Designing a minibinder against an NADPH-quinone reductase

The site on this NADPH-quinone reductase (Modulator of drug activity B, from Candidatus Kentron sp. FW) posed a problem of mixed chemistry. Aromatic rings lay among histidines, small polar side chains and charges, spread over loops and helices. A binder had to cover the greasy surfaces without leaving polar groups stripped of water and unpaired.

Target sequence: MEIIVVLAHPNNKSFNHAIAGRVVSTLKENGHSVIFHDLYEEQFDPIMTTPELEREYELPPGIRPYCEEIKRADGMIFVHPNWFGQFPAILKGWVDRVFIPGVVHSVPEKDSIVTEGLLRQMTAIAIVTSHVPMEQELKEFGNPLETIWKNCIFGFCAVRDASFVFLTSVFESTSDQRVGWLAEIEELVRSKFPRAHSRI

Starting binder, a helical design of 88 residues: GLEELLEEGRREVKEEARRLIREGYDPSDPEDLKEMKDRLRAVYIRFFKEHGLLRLIMFPGLSMELDTLDFKFEKIVEEVAEEEEGGR

Here is the predicted structure of the unmutated complex.
């Protein structure tokens, strides 16, 4: 399988980078091809421009490759922190500029309101870290990132199998807990992207 | 200000690292280093609780500080270990 892994964290010493590293290594050990995007390292430009809103506008050269990757990919995995109940601005911009009509969702024809998501073959995982305890995330803040990822993004685009992993209380976690979380993520990735077929 | 408080918290962490090394923890032993980092984190957590900083962990700038603590604590342990050997 071909899997896109998108990481949004500015510091390569972060736990988010450790998570992304484990995801990439697990996929490769399972015999999958991985397209890895470290958005901060790539200096991805998150600002959608006015011409991009025009229906007949040609995709920028910096955006077109991401769109083509999505059309052929079997999976997508996102790794990012929870910043104010949101993802980092660079990742939001990536979604805005890459998850466009004709790539992730059909465009309705004149005189029709029928549209459909285009990612029906896709298995997707969003992996989010938070320093806030789970109880506070649910009761005070309503866990908006789960709704955004599962419903507003994956669900709207008809992703076949969508998972949301929320690692909370990272600040107060022990070393053993973080090692355990990495092992749980590895297990999830192996389960969602099993070794496909023996080659001859 | 906030940066002055964080510097105070990091000083308390460094002092705990020094205390642990003087008690005989060996930072070159993986099990000792793991325990030291967990003890340093407990000190920083206590500092945050005592100064009302836990409510600020939603801010991206502070979140980024907290996302790199394992690395920061390893660096502090290395620094203190060198100081204790070189200063003796």
């Amino acid at each position: 399988m071909e899997i896109i892994v998108v990481l949004a964290h500015p510091n390569n010493k972060s736990f988010n980078h450790a998570i992304a590293g484990r995801v990439v290594s697990t996929l490769k050990e399972n015999g999958h091809s991985v397209i890895f995007h470290d958005l901060y390292e790539e200096q991805f430009d998150p600002i959608m421009t006015t011409p991009e809103l025009e229906r007949e506008y040609e995709l920028p050269p910096g955006i077109r490759p991401y769109c083509e990757e999505i059309k052929r990919a079997d999976g997508m995995i996102f790794v990012h922190p929870n910043w104010f109940g949101q993802f980092p601005a660079i990742l939001k911009g990536w979604v805005d500029r890459v998850f466009i009509p004709g790539v992730v969702h059909s465009v309705p024809e004149k005189d029709s309101i029928v549209t459909e998501g285009l990612l029906r073959q896709m298995t997707a995982i969003a992996i989010v870290t938070s320093h806030v305890p789970m109880e506070q995330e649910l009761k005070e803040f309503g866990n908006p990132l789960e709704t955004i990822w599962k419903n507003c993004i994956f669900g709207f685009c008809a992703v076949r199998d969508a998972s949301f992993v929320f690692l909370t209380s990272v600040f107060e976690s022990t070393s053993d807990q973080r090692v355990g979380w990495l092992a749980e993520i590895e297990e999830l990735v192996r389960s969602k992207f099993p070794r496909a077929h023996s080659r001859i | 200000g906030l940066e002055e408080l964080l510097e105070e918290g990091r000083r308390e962490v460094k002092e705990e690292a020094r205390r642990l090394i003087r008690e005989g923890y060996d930072p070159s032993d993986p099990e000792d280093l793991k325990e030291m980092k967990d003890r340093l984190r407990a000190v920083y957590i206590r500092f945050f609780k005592e100064h009302g900083l836990l409510r600020l962990i939603m801010f991206p700038g502070l979140s980024m500080e907290l996302d790199t603590l394992d690395f920061k604590f390893e660096k502090i342990v290395e620094e203190v270990a060198e100081e204790e050997e070189g200063g003796r």

Every structure and binding effect described here was computed, and none was measured. Each mutant was made in the binder and compared with the parent, the best design up to that point.

1. I45V shortened an isoleucine in the binder's second helix that lay against target Phe171 and Glu172. The mutant came out ahead in the prediction and became the parent. Valine kept both contacts, and binder Arg41 gained a hydrogen bond to the backbone of target Ser173. Removing one carbon may have let the helix settle more comfortably.

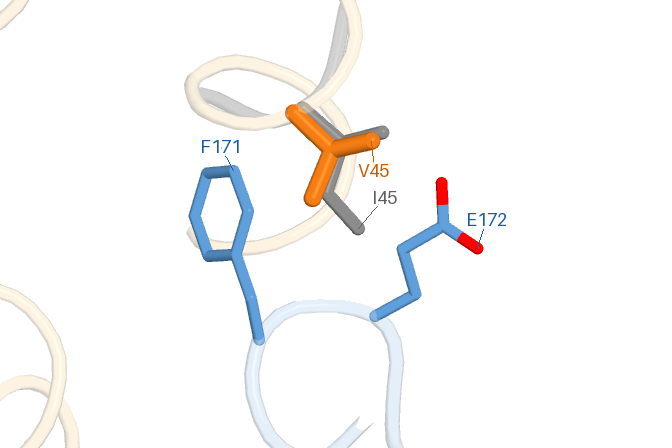
I45V beside target Phe171 and Glu172, with the old side chain gray, the new one orange and target residues blue. Each close-up shows one of several predicted models, with close polar atoms joined by dashes; the text goes by what most predictions agree on, which may be fewer bonds.

2. F48Y added a hydroxyl to a ring in the same helix that rested on target Phe171. The prediction put it behind the parent. Tyrosine still met Phe171, but binder Met58 lost touch with target Phe84. The hydroxyl found no partner on the target, so it may have disturbed the packing without compensation.

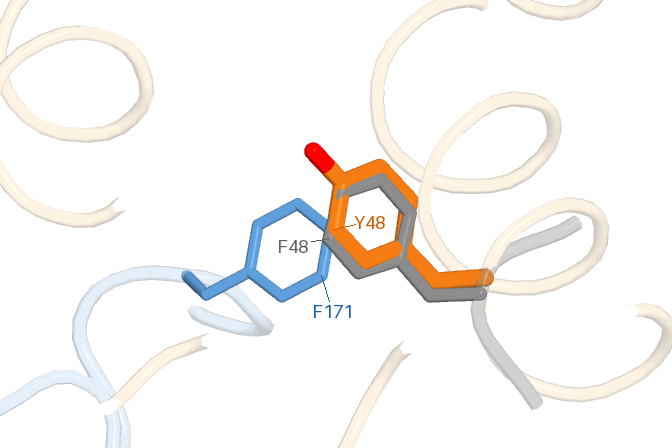
F48Y with target Phe171.

3. M58R/F71Y changed a loop methionine that touched target Phe84 and Phe141, and a fourth-helix phenylalanine that lay against target Lys13. The pair came out ahead in the prediction, and both were carried forward. The new residues kept those contacts, while binder Ile57 reached target Phe171 and binder Ser63 lost its hydrogen bond to target Trp83. Arginine and tyrosine both combine packing surface with a polar tip, which plausibly suited partly exposed positions, but their contributions could not be separated.

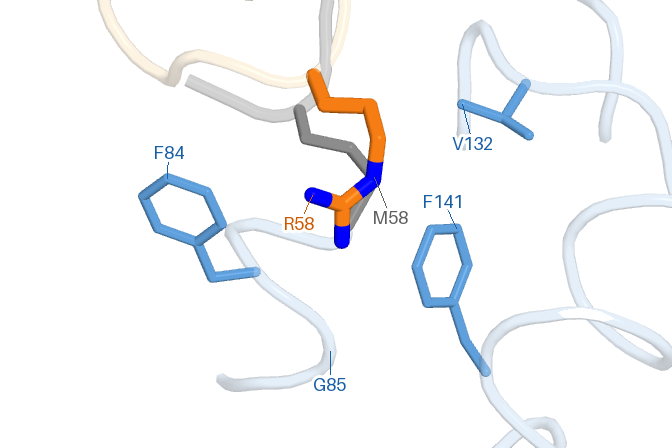
M58R among target Phe84, Gly85, Val132 and Phe141.

4. K34W/L62I replaced a second-helix lysine that touched target Ser175 and formed a salt bridge with Asp176, along with a fourth-helix leucine that had no lasting target contact. In the prediction it was about level with the parent, which was retained. Tryptophan lay against target Ser175 and Val179, Ile62 made no steady contact, and binder Ile57 left target Phe171. New packing may have offset the lost contacts.

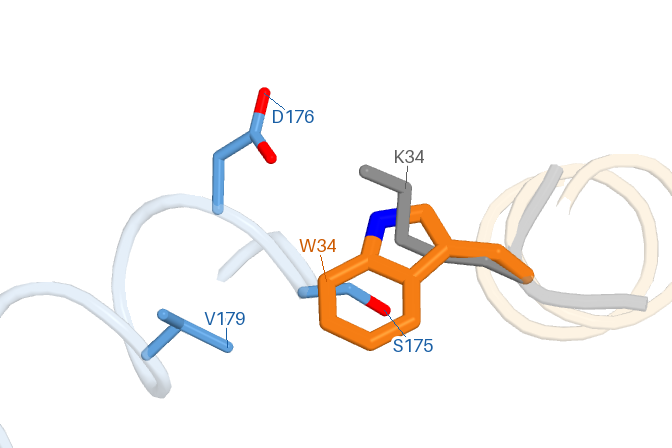
K34W near target Ser175, Asp176 and Val179.

5. F59N/M64E put polar residues in place of a loop phenylalanine on target Phe84 and a fourth-helix methionine on target Pro10. The predicted result was essentially a tie, and neither was kept. Asn59 only grazed Phe84, and Glu64 just brushed target Asn11. The contacts did not explain why giving up this hydrophobic packing cost so little.

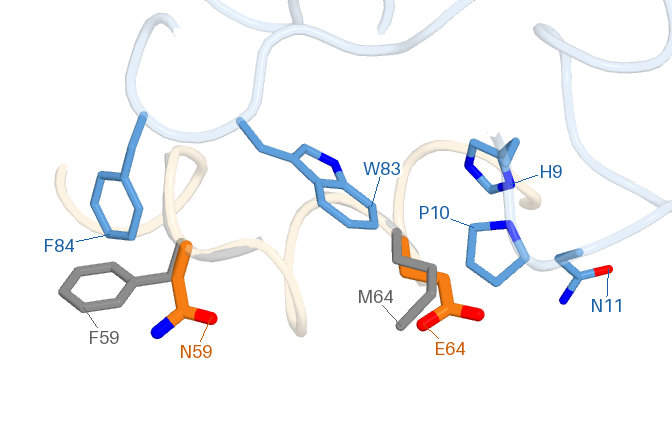
F59N/M64E with target His9, Pro10, Asn11, Trp83 and Phe84.

6. F59N alone removed the binder ring that met target Phe84. This mutant fell behind in the prediction. Asparagine again made only glancing contact, so in this setting it probably offered too little in exchange for the ring. Comparison with mutant 5 suggested that M64E had made up some of the loss there.

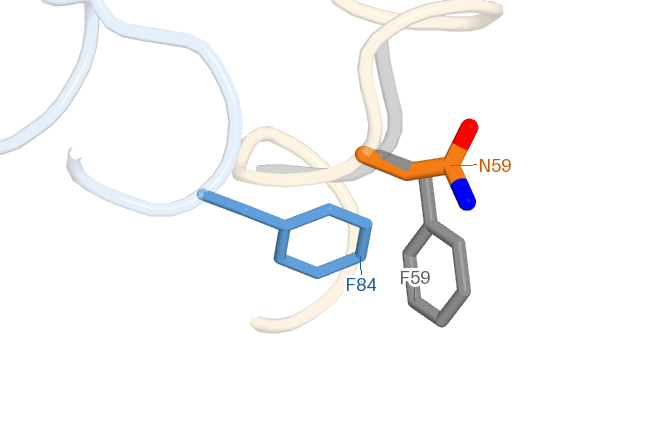
F59N next to target Phe84.

7. S63E enlarged a fourth-helix serine whose backbone was hydrogen-bonded to target His131. It came out far behind in the prediction. Glutamate pressed against target Trp83 and the backbone bond disappeared, as did the contacts of binder Phe59 with target Phe84 and binder Pro60 with Trp83. Binder Arg58 gained a salt bridge to target Glu137, evidently not enough to compensate. A long, charged side chain probably crowded a space suited to a small one.

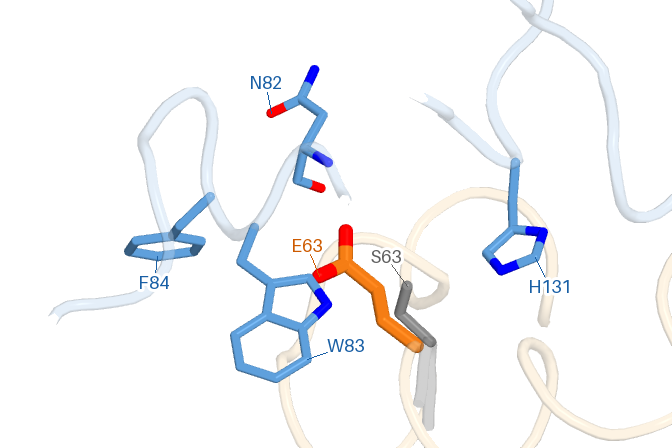
S63E amid target Asn82, Trp83, Phe84 and His131.

8. K34W/F59N exchanged the lysine paired with target Asp176 and the phenylalanine resting on target Phe84. The prediction left this combination behind the parent. Trp34 touched target Ser175, Asp176 and Val179, and Asn59 lay against Phe84. Binder Ser63 regained its bond to target Trp83, while binder Ile57 lost target Phe171. The outcome resembled F59N alone, suggesting that tryptophan did little to replace the missing ring's contribution.

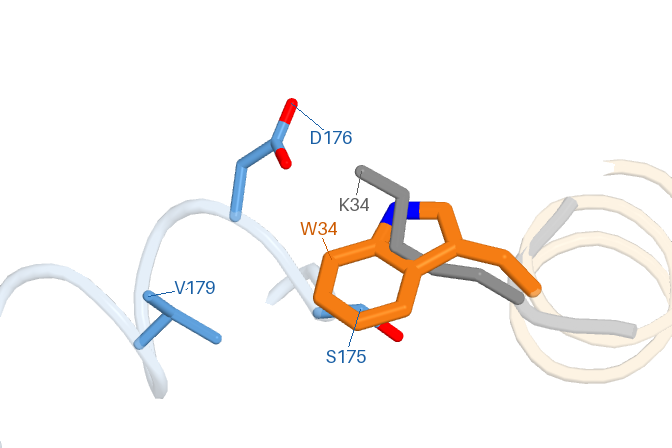
K34W alongside target Ser175, Asp176 and Val179.

9. L66V shortened a fourth-helix leucine that contacted both target His131 and Phe171. The mutant landed far behind in the prediction. Valine still touched both, but the binder shifted, losing the packing of Asp38 on target Ser175 and Pro60 on target Phe84, plus the backbone bond from Ser63 to His131. Leucine's particular reach and shape probably helped seat the whole binder.

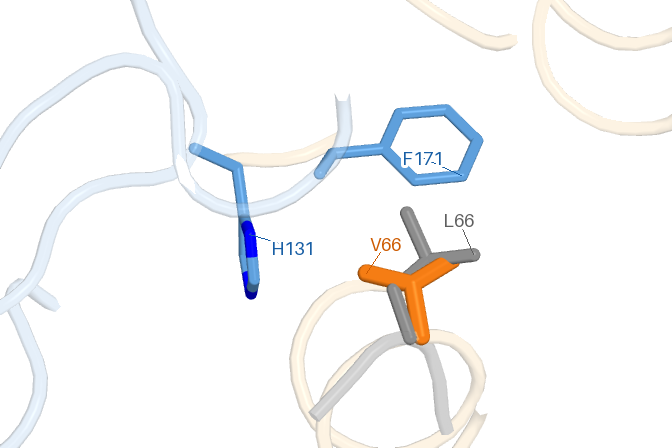
L66V with target His131 and Phe171.

10. K34W/M64E gave up the lysine on target Ser175 and Asp176 and the methionine on target Pro10. Mutant and parent came out roughly even in the prediction, so the parent stayed. Trp34 covered target Ser175, Asp176 and Val179, while Glu64 hydrogen-bonded to target Asn11. Both positions seemed able to trade one kind of contact for another.

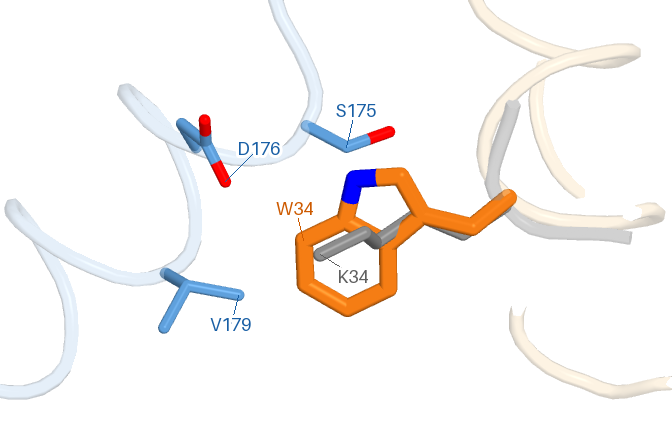
K34W and nearby target Ser175, Asp176 and Val179.

11. D67K reversed the charge of a fourth-helix aspartate that hydrogen-bonded to target His9 and His131 and shared a backbone hydrogen bond with target Phe15. The prediction placed it far behind. No reliable binding arrangement emerged, so new contacts could not be assigned. A carboxylate can accept hydrogen bonds from histidines, whereas lysine is longer and its charged tip can only donate them, which probably dismantled this polar anchor.

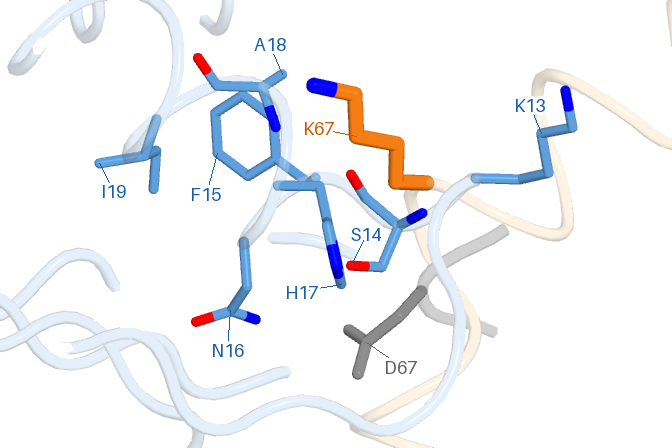
D67K laid onto the parent's pose, near target Lys13, Ser14, Phe15 and Asn16.

12. R58F/L66V altered the loop arginine on target Phe84 and Phe141 and the leucine on target His131 and Phe171. Together they came out far behind in the prediction. Phe58 touched target Phe84, Val132 and Phe141, and Val66 kept leucine's partners, but the backbone bond from binder Ser63 to His131 was again lost. L66V alone could account for such a drop, so little could be concluded about R58F except that it provided no rescue.

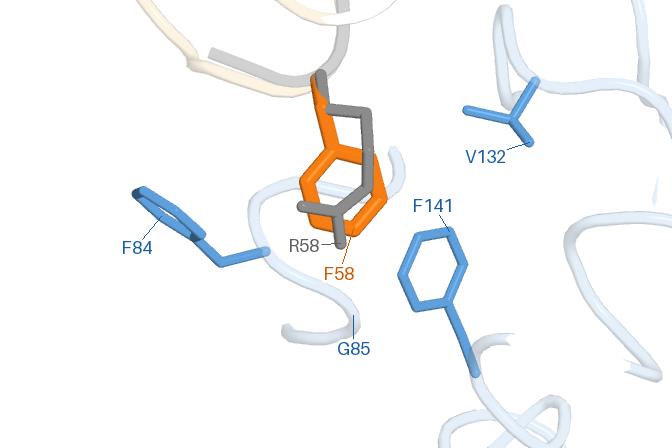
R58F among target Phe84, Gly85, Val132 and Phe141.

13. Y44H/V45I changed second-helix neighbors, a tyrosine on target Phe171 and the valine on Phe171 and Glu172. This mutant trailed far behind in the prediction. Both replacements kept those contacts, but binder Leu69 lost Phe171. Restoring isoleucine undid an earlier gain, and the smaller, more polar histidine may have further loosened the cluster around that ring, although Y44H was not tested alone.

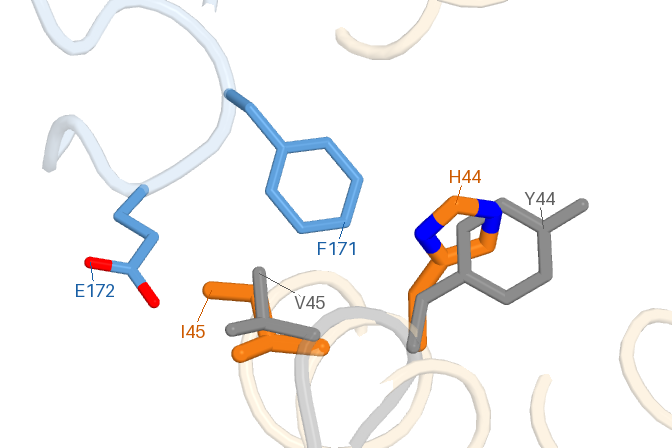
Y44H/V45I beside target Phe171 and Glu172.

14. F59N/G61P replaced the loop phenylalanine on target Phe84 and a glycine at the start of the fourth helix that had no steady target contact. The mutant came out ahead in the prediction and became the parent. Asn59 now both touched Phe84 and hydrogen-bonded to its backbone. Binder Arg58 formed a salt bridge with target Glu137, and binder Ser63 bonded to target Trp83. Pro61 had no steady contact either, but proline restricts the backbone and may have held the loop where asparagine could be useful. F59N alone had lost ground, so the gain appeared to need G61P, whether through its own effect or through the pairing.

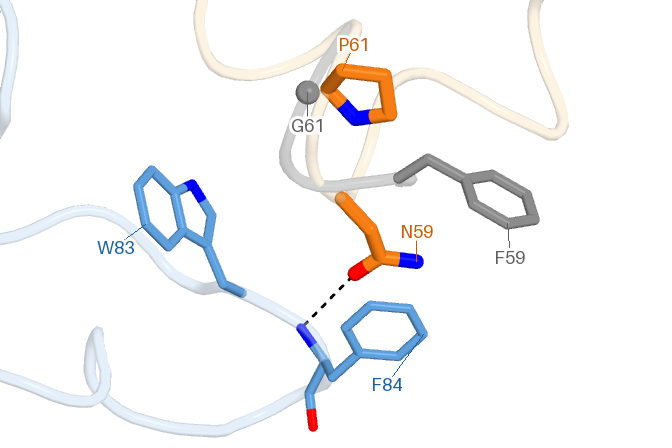
F59N/G61P with target Trp83 and Phe84.

15. R41Y/I57N removed a second-helix arginine that hydrogen-bonded to the backbone of target Val170, Phe171 and Ser173, despite lying near the like charge of Arg178. It also replaced a third-helix isoleucine on target His131, Val132 and Phe171. In the prediction, the pair came out behind. Tyr41 lay against Phe171 and Arg178 without those bonds, Asn57 kept only His131, and binder Asn59 lost its bond to target Phe84. Relieving the repulsion apparently did not repay these losses, though either mutation could have been responsible.

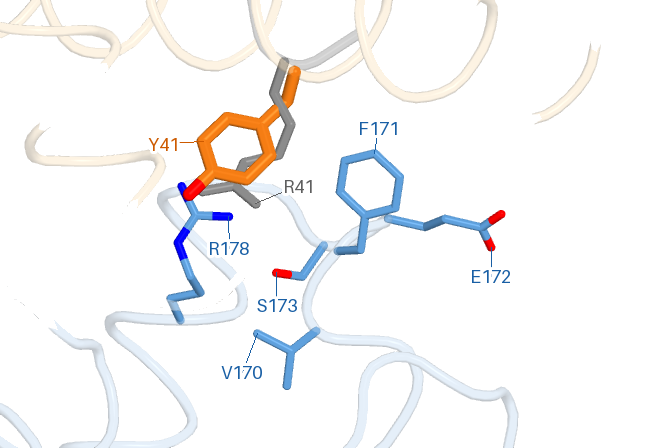
R41Y near target Val170, Phe171, Glu172, Ser173 and Arg178.

16. K49E reversed the charge of a second-helix lysine that by then only skimmed target Glu172. The prediction showed no real change, and the mutation was not kept. Glutamate sat near the like charge of Glu172, and binder Met64 lost contact with target Pro10. Water probably screened the charges at this edge of the interface.

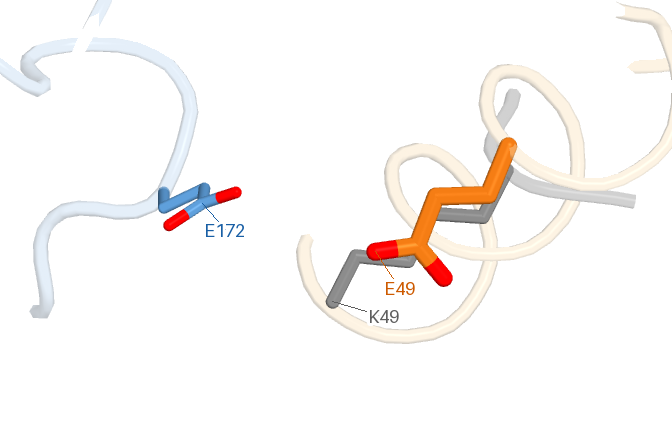
K49E beside target Glu172.

17. Y44F/L66F took the hydroxyl off the tyrosine on target Phe171 and enlarged the leucine on target His131 and Phe171. The mutant came out far behind in the prediction. Both phenylalanines kept the old partners, and binder Arg58 lost its packing on target Glu137, too modest a change to explain the drop. Position 66 may have needed leucine's exact shape, but the missing hydroxyl could also have mattered, since mutant 13 lacked it too.

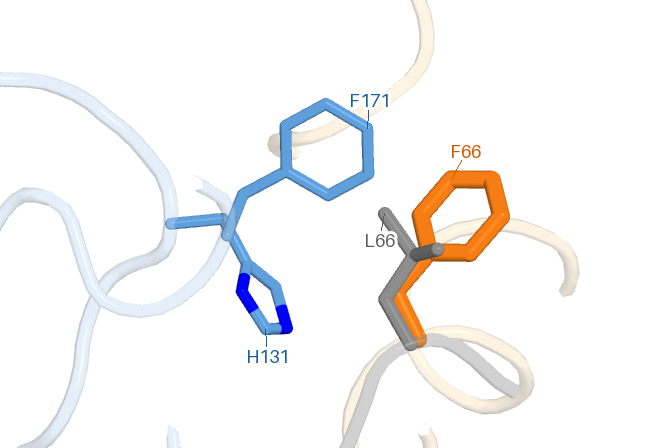
L66F with target His131 and Phe171.

The best design overall was mutant 14, carrying I45V/M58R/F59N/G61P/F71Y. It came out far ahead of the starting binder in the prediction, with a confidently modelled interface.

Final binder sequence: GLEELLEEGRREVKEEARRLIREGYDPSDPEDLKEMKDRLRAVYVRFFKEHGLLRLIRNPPLSMELDTLDYKFEKIVEEVAEEEEGGR

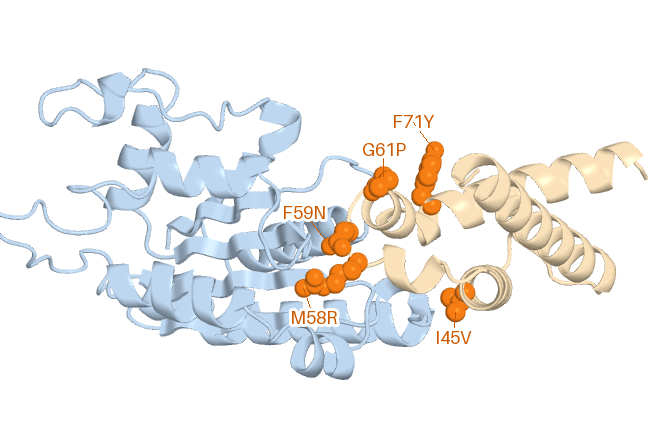
The final complex, with the target pale blue, the binder pale orange and side chains that differ from the start as orange spheres.

The predictions favored a closely fitted hydrophobic cluster around target Phe171, built from binder Tyr44, Val45, Phe48, Leu54, Ile57, Leu66 and Leu69. Valine was preferred to isoleucine at 45, phenylalanine to tyrosine at 48, and leucine to valine at 66. They also favored polar anchors on the binder: aspartate at 67 for target His9 and His131, a small serine at 63 for target Trp83 and His131, and, less certainly, arginine at 41 for the target backbone around Phe171.

Near target Phe84 and Glu137, the preferred binder loop combined Arg58 with Asn59 and a following Pro61. Binder positions 34, 49 and 64 appeared tolerant of different chemistry. The predictions argued against a positive charge at 67, a long acidic side chain at 63, asparagine as a lone change at 59, and mutants that replaced Tyr44 or Leu66, even when the new residues touched the same target partners.